The binder covered a patch of glutathione S-transferase from Ornithinimicrobiaceae where a helical surface, rich in small side chains, lay beside an exposed strand. That strand offered backbone for hydrogen bonding and a tryptophan with charged residues on either side.

Target sequence: MSADGPRPVWHLADRARWEEALTSGSYERSTRGATLAEVGFVHAAYPEQLPGVVAAHYVRETGELVVLEIDVARLGEATPVRVEPGDPDDPEGEHYPHLYGPVPVEAVVRTRPARVERGWLDLGGWEPGPGA

Starting minibinder, 77 residues: MSEVVLTFDRDKEPYRSEVEVSPELTDAEIKARGQRVVEALERLGFNAPAYQDRPNSFTVVAPHGRLESDRLVIPLN

Predicted starting complex, target first:
Amino acid sequence: MSADGPRPVWHLADRARWEEALTSGSYERSTRGATLAEVGFVHAAYPEQLPGVVAAHYVRETGELVVLEIDVARLGEATPVRVEPGDPDDPEGEHYPHLYGPVPVEAVVRTRPARVERGWLDLGGWEPGPGA
Amino acid sequence: MSEVVLTFDRDKEPYRSEVEVSPELTDAEIKARGQRVVEALERLGFNAPAYQDRPNSFTVVAPHGRLESDRLVIPLN
């Protein structure tokens, strides 16, 4: 379907970090579980960009992952979204949505399990998230 | 099938190629074929992961900016 309004964004989270966020109410991690405080933003992607994120950062990942589908409209003023190069040293490279603040769990509308195996991104079925 | 033809629309990033396969293939067989294509692309120097989002197909996502052609032929033998 054409995306004429705000597009949802996806974040590939460690399952353990997502489970911690369900307890605290707020997801504050970025790529490979780095903290929001260390990085300054949560690295996200539009759905079609997820395999590129896997290629760049998760080729050898063996742990359980979860795709978080985030409704950008629910982030509020606390978490501005900026579309920026994924690698700041490569301004001609692919641009990704960066979420400059915490992600309340109620902004996560769906989740799905994820794994990477020999370059194949396995995605399980969608499950309702806290914001469903 | 002794080869897979990947065709990318270089006017739309990220570059994607959807490969249709026989409806007789199971999801496991589709995954195995996709993994072979990924491995062949890796030997050519491309990190191009694959996934399935529709029945009877898989999609390969190529890094933008380095392709010399809209079309790659990947041998599977």
């Amino acid at each position: 379907m054409s995306a004429d309004g705000p597009r949802p964004v996806w974040h590939l989270a460690d399952r353990a970090r997502w489970e911690e966020a369900l307890t605290s109410g707020s997801y504050e991690r970025s790529t490979r579980g780095a903290t929001l405080a260390e990085v300054g933003f949560v690295h996200a992607a539009y759905p079609e960009q997820l395999p590129g994120v896997v290629a760049a950062h998760y080729v050898r990942e063996t742990g359980e992952l979860v795709v978080l589908e985030i409704d950008v409209a629910r982030l509020g003023e606390a978490t501005p979204v900026r579309v920026e190069p994924g690698d700041p040293d490569d301004p001609e490279g692919e641009h990704y949505p960066h979420l400059y603040g915490p992600v309340p769990v109620e902004a996560v509308v769906r989740t799905r399990p994820a794994r990477v195996e020999r370059g194949w991104l396995d995605l399980g079925g969608w499950e309702p998230g806290p914001g469903a | 099938m002794s080869e897979v033809v990947l065709t990318f629309d270089r006017d739309k990033e990220p570059y994607r190629s959807e490969v249709e396969v026989s409806p007789e293939l199971t999801d496991a067989e589709i995954k195995a074929r996709g993994q072979r294509v990924v491995e062949a692309l890796e030997r050519l120097g491309f990190n191009a992961p694959a996934y399935q989002d529709r029945p009877n197909s898989f999609t390969v996502v190529a890094p933008h900016g380095r392709l010399e052609s809209d079309r790659l032929v990947i041998p599977l033998n």

All the structures and shifts in binding described here came from computation, not experiment.

In the starting model, binder A50 paired its backbone with target G119 and L121, while binder K31, Q35, A50, Q52 and F58 surrounded target W120. On the helical side, binder P49, Y51 and V61 rested against target P51. Each round mutated the current lead, which at first was this starting design.

## Round 1: N47Q/H64G

Adding N47Q/H64G to the binder was predicted to make binding far weaker. N47, on the binder's third strand, had only grazed target A55, and the loop residue H64 had no consistent partner. The variant could not be placed reliably on the target, a loss those sparse contacts did not explain. The starting design stayed.

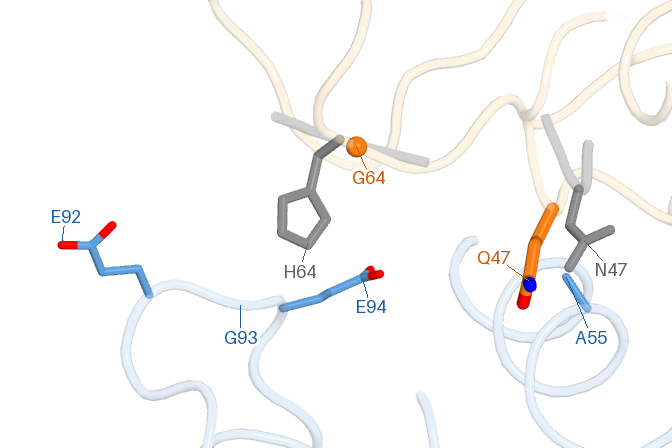
N47Q/H64G overlaid on the earlier pose, with old side chains in gray, new ones in orange, and target A55, E92, G93 and E94 in blue. Dashes in these pictures mark polar contacts in a single prediction; only those that persist from model to model count as bonds in the text.

## Round 2: K31R/Y51W

Modelled affinity after K31R/Y51W stood far below that of the current lead. K31, on the binder's first helix, had formed salt bridges with target E117 and D122 while lying against W120. Binder Y51, on the third strand, had touched target P51.

No trustworthy pose emerged, and the pair was dropped. Arginine preserves the positive charge, so the bulkier tryptophan was perhaps the likelier problem, though neither mutation was tested alone.

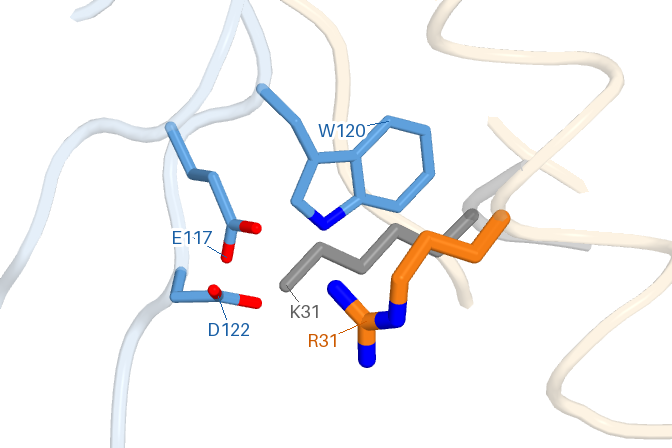
K31R overlaid on the earlier pose, beside target E117, W120 and D122.

## Round 3: K31H/Q35T

K31H/Q35T was computed to be strongly unfavorable for binding. Q35, one helical turn from K31, had hydrogen bonded to the backbone of target E117 and leaned on R118 and W120. Histidine is shorter than lysine and mostly uncharged, and threonine is shorter than glutamine, so the binder's helix may have lost its reach to the target strand. The variant gave no dependable complex in which to check this, and it was set aside.

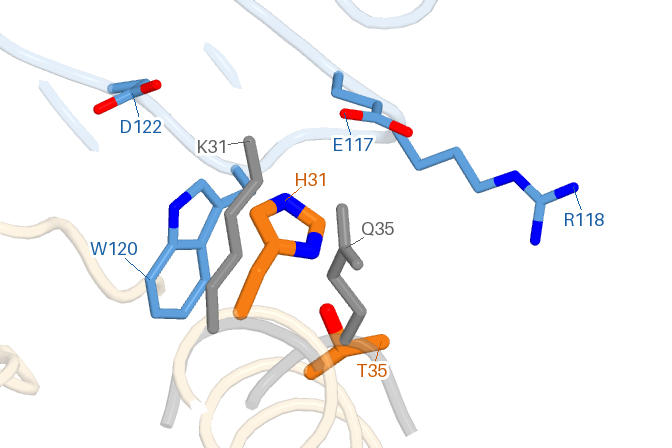
K31H/Q35T with target E117, R118, W120 and D122.

## Round 4: R16G/H64N

As for the R16G/H64N variant, it was expected to bind about as well as the current lead. Glycine removed the faint contact between R16, on the binder's second strand, and target E48. Asparagine at binder position 64 found no lasting partner, just like histidine. Nearby, binder P14 gained a contact with target P51 as binder P49 lost its own. Neither original side chain seemed to contribute much, and the lead was unchanged.

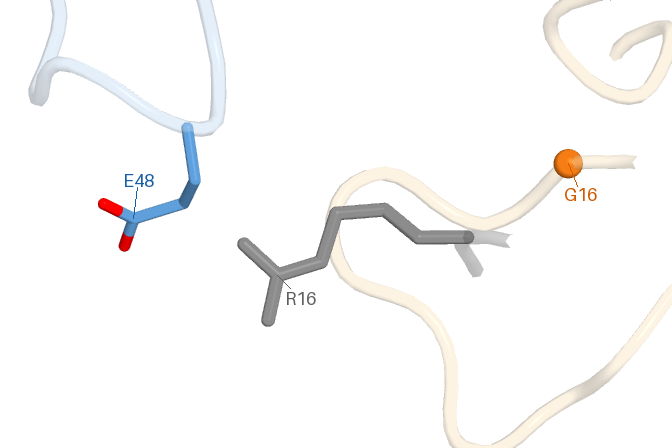
R16G with target E48.

## Round 5: E39D/A50G

Introducing E39D/A50G weakened predicted binding, so the pair was discarded. E39, on the binder's first helix, had formed a salt bridge with target R118, which the shorter aspartate hardly reached. Glycine at binder position 50 kept the backbone hydrogen bonds to target G119 and L121 but had no methyl group to set against W120.

Binder Q35 and Q52 also came away from that tryptophan, and Q35 moved its hydrogen bond from the backbone of target E117 to that of R118. Either the lost salt bridge or the looser packing could have been responsible.

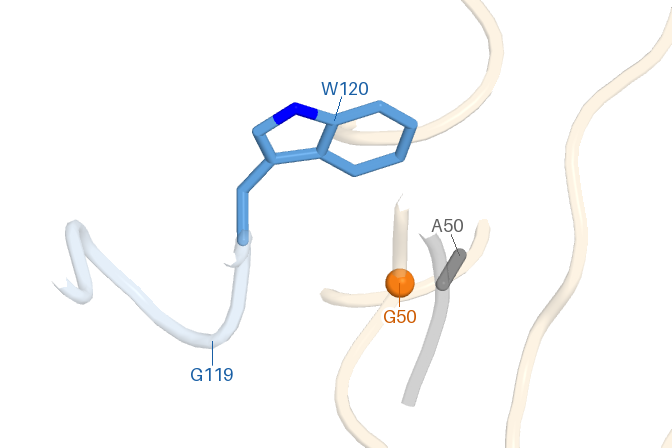
A50G with target G119 and W120.

## Round 6: F58M/V61A

Computed affinity after F58M/V61A fell far short of the current lead's. Both positions lay on the binder's fourth strand, where F58 had met target W120 and V61 had met target P51. Removing an aromatic ring and trimming a valine plausibly thinned the hydrophobic contact on both halves of the site. The variant had no convincing bound arrangement and went no further.

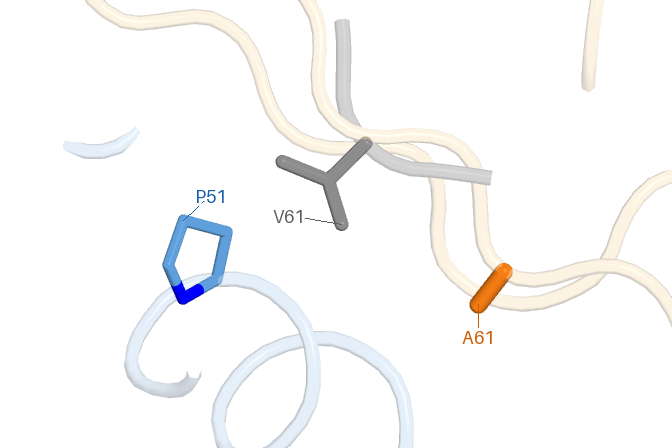
V61A overlaid on the earlier pose, beside target P51.

## Round 7: I30M/H64F

I30M/H64F was predicted to be neutral for binding. On the binder's first helix, methionine brushed target W120 as lightly as isoleucine had. In the loop, phenylalanine just reached target E94, an acidic residue with little to offer a nonpolar ring. With so little altered at the interface, the starting design remained the lead.

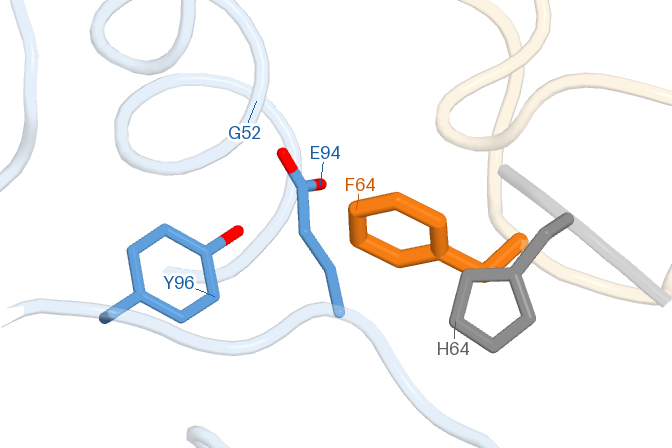
H64F with target G52, E94 and Y96, the old binder overlaid on the new pose.

## Round 8: N47M/V61M

The N47M/V61M variant, for its part, bound about the same in the model. Binder M47 reached target V59 and R60, where asparagine had only skimmed A55. Binder M61 kept the contact with target P51 and added G52. A salt bridge also appeared between binder E42 and target R60, while binder P49 left target P51.

The added contacts brought no clear gain, perhaps because flexible methionines cost something to hold still. Neither mutation was kept.

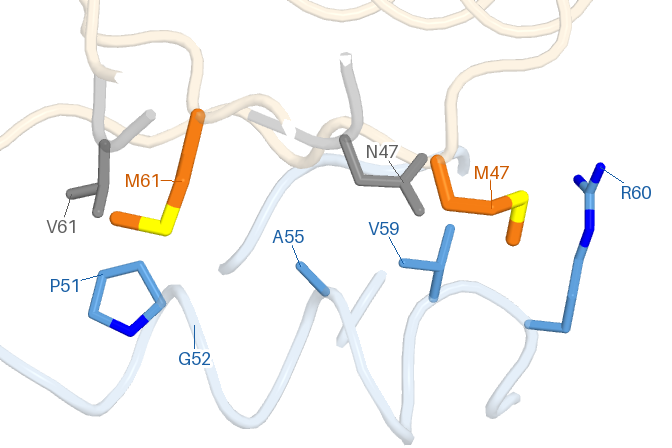
N47M/V61M with target P51, G52, A55, V59 and R60.

## Round 9: K31H/Y51W

Putting K31H/Y51W into the binder was expected to make binding much weaker. It replaced the lysine that bridged target E117 and D122 and enlarged the ring beside target P51, and no reliable pose resulted. Each mutation had already appeared in a pair that fared badly, so lost charge, added bulk or both could have mattered. The lead stayed as it was.

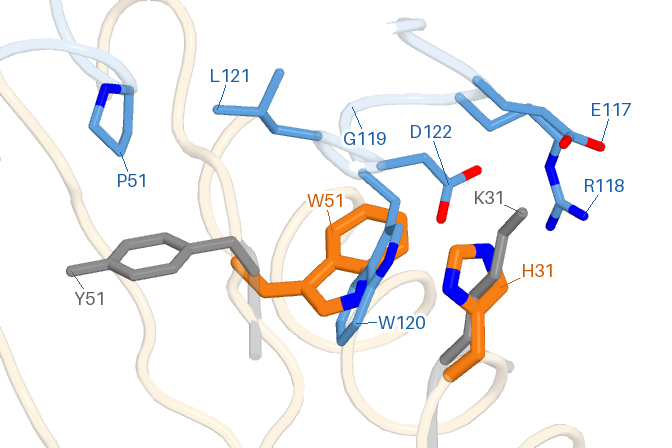
K31H/Y51W overlaid on the earlier pose, with target P51 and E117 through D122.

## Round 10: K31L/Q52M

Predicted affinity after K31L/Q52M sat far below that of the current lead. K31 and the binder's loop residue Q52 had both touched target W120. Nonpolar replacements might seem to suit a tryptophan, but leucine cannot form salt bridges with target E117 and D122. That was a plausible cause, though the paired mutation and an uncertain pose left it unproven. The variant was dropped.

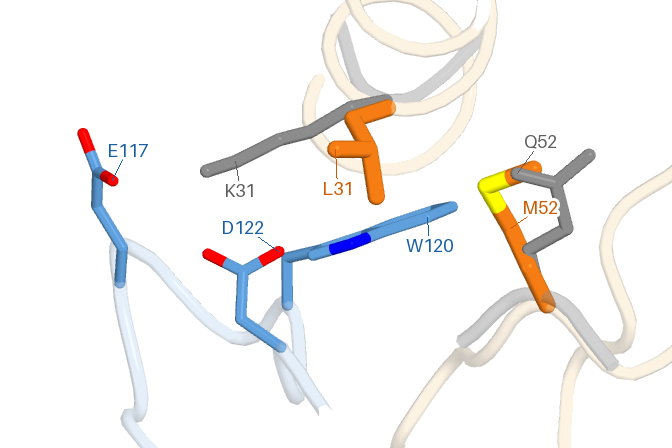
K31L/Q52M overlaid on the earlier pose, beside target E117, W120 and D122.

## Round 11: P63V/H64R

P63V/H64R was favorable for modelled binding and became the current lead. Neither P63, on the binder's fourth strand, nor H64 had held a stable contact. Now valine sat against target A55, and arginine donated a hydrogen bond to the backbone of target A56. Binder N47 also bonded to the backbone of target A55 and touched V59, although binder P49 lost target P51.

Alanines leave room for a partner to approach closely, which may be why a compact nonpolar group and backbone hydrogen bonds suited this helix.

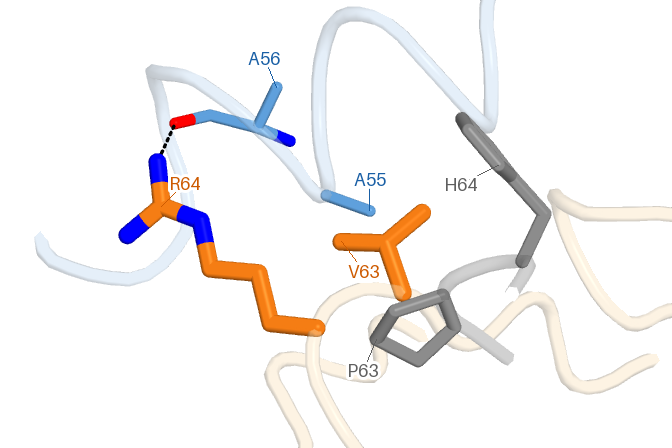
P63V/H64R with target A55 and A56, the old binder overlaid on the new pose.

## Round 12: R16F/K31R

With the R16F/K31R variant, the prediction was better binding, and both mutations joined the lead. Binder R16 had lacked a regular partner, whereas phenylalanine lay against target P51, a common pairing of aromatic and proline rings. Binder R31 preserved lysine's salt bridges to target E117 and D122 and its contact with W120. Binder P14 also reached target G52, and binder V61 reached target A55.

The new contacts pointed toward F16 as the source of the gain, without isolating it. Arginine's fit here also cast more suspicion on Y51W in round 2.

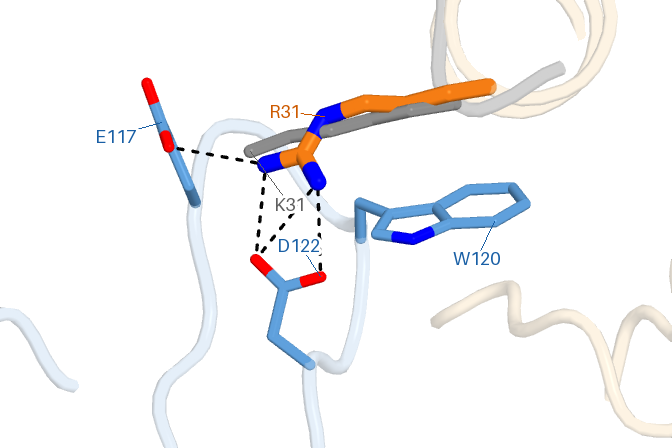
K31R with target E117, W120 and D122.

## Round 13: A48I/A50I

Adding A48I/A50I made computed binding far weaker, and the pair was rejected. On the binder's third strand, A48 had lightly touched target V59 and G119, while isoleucine grazed only G119. Binder I50 retained the backbone pairing and the contact with target W120.

The main losses came elsewhere. Binder F16 left target P51, and binder R31 and Q35 lost their salt bridge and hydrogen bond, respectively, to target E117. Two branched side chains on this strand may have nudged the binder out of position.

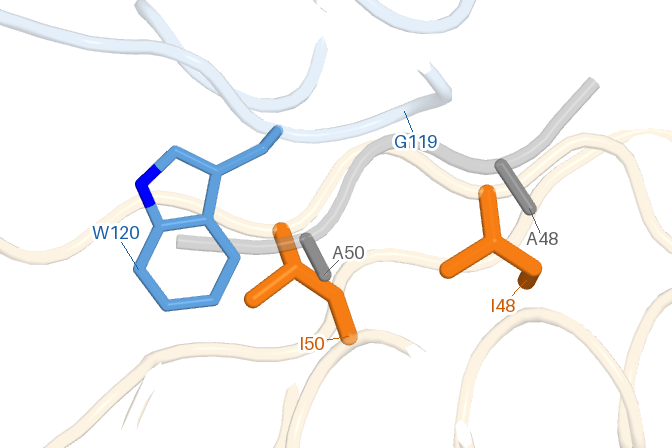
A48I/A50I with target G119 and W120.

## Round 14: R31K/F58I

Expected affinity after R31K/F58I stood below that of the current lead, which was retained. Lysine still bridged target E117 and D122, and isoleucine still touched target W120. Binder I30 gained a contact with that tryptophan, while binder V61 lost target A55. Such similar contacts explained little, though a flat phenylalanine ring may fit the tryptophan better than a branched side chain does.

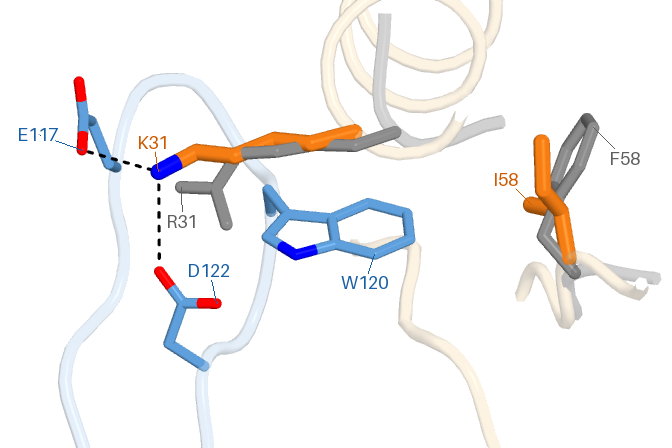
R31K/F58I with target E117, W120 and D122.

## Round 15: E42Q/P49V

E42Q/P49V was predicted to favor binding and was carried forward. Position 42, on the binder's first helix, had no persistent target contact before or after. On the third strand, valine kept proline's contacts with target V54 and A55 but gave up V59. Binder N47 gained a hydrogen bond to the backbone of target A56, and binder V63 reached the same residue, while binder V61 lost target A55.

Valine suits a strand better than proline does, so it may have helped its neighbors settle. Removing the charge at position 42 could also have contributed.

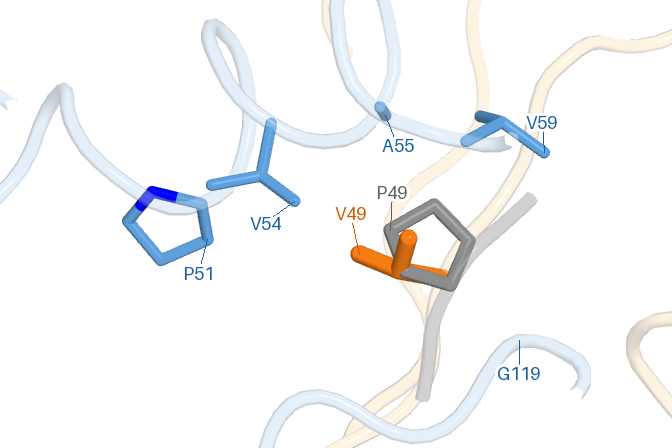
P49V with target P51, V54, A55, V59 and G119.

## Round 16: Q42F/A50I

The Q42F/A50I variant came out with about the same predicted binding and did not displace the lead. Phenylalanine gave binder position 42 a contact with target V59, and I50 kept alanine's backbone bonds and contact with target W120. Binder I30 and R31 gained interactions with that tryptophan, but binder Q35 lost its hold on target E117 and W120, and binder N47 lost its bond to target A56.

Isoleucine could evidently fit at position 50, suggesting that the trouble in round 13 came from A48I or the combination, though the lead had changed since then.

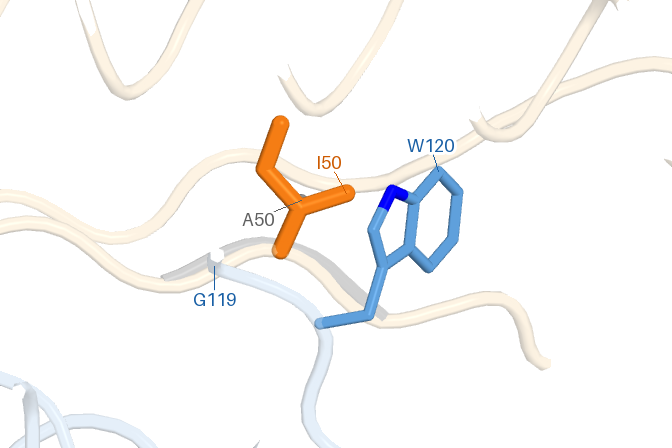
A50I with target G119 and W120.

## Round 17: R31K/R64G

Adding R31K/R64G made little difference to modelled binding, and the lead held. Lysine matched arginine's contacts with target E117, D122 and W120. Glycine erased the hydrogen bond and packing between binder position 64 and target A56. Binder N47 also lost its bonds to the target helix, while binder V61 regained target A55. Those hydrogen bonds thus looked dispensable, and the tolerance for lysine pointed to F58I as the likelier cost in round 14.

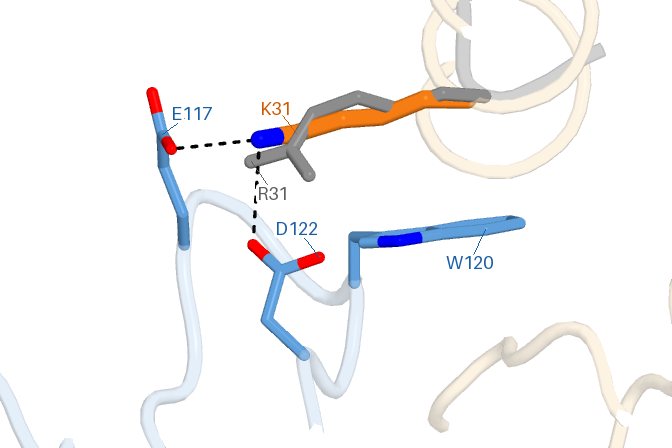
R31K with target E117, W120 and D122.

## What the target wants

The best design was the lead from round 15, with predicted binding far better than at the start. It carried R16F/K31R/E42Q/P49V/P63V/H64R.

Final sequence: MSEVVLTFDRDKEPYFSEVEVSPELTDAEIRARGQRVVEALQRLGFNAVAYQDRPNSFTVVAVRGRLESDRLVIPLN

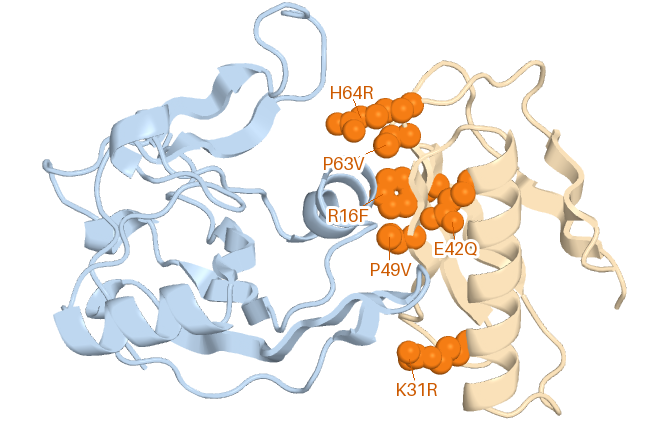
The final complex, with the target in pale blue, the binder in pale orange and the side chains that differ from the start as orange spheres.

Along the target strand, the predictions favored backbone pairing from binder position 50 to target G119 and L121, with a long, positive side chain at binder position 31 bridging target E117 and D122. Lysine and arginine both served, whereas every variant with histidine or leucine there fared much worse. Binder Q35, A50, Q52 and an aromatic F58 completed the packing around target W120.

On the target helix, they favored nonpolar cover: binder F16, Y51 and V61 against target P51, and binder V49 and V63 against target A55. Binder N47 and R64 added hydrogen bonds to the target backbone, but these appeared optional.

Because mutations came in pairs, the cautions are inferences. The predictions argued against losing the binder's charge at 31 or its ring at 58, shrinking 50 or 61, and adding bulk at 48 or 51. Extra contacts at the rim were not enough by themselves, and the predicted gains came with closer packing on the target helix while the grip around target W120 stayed intact.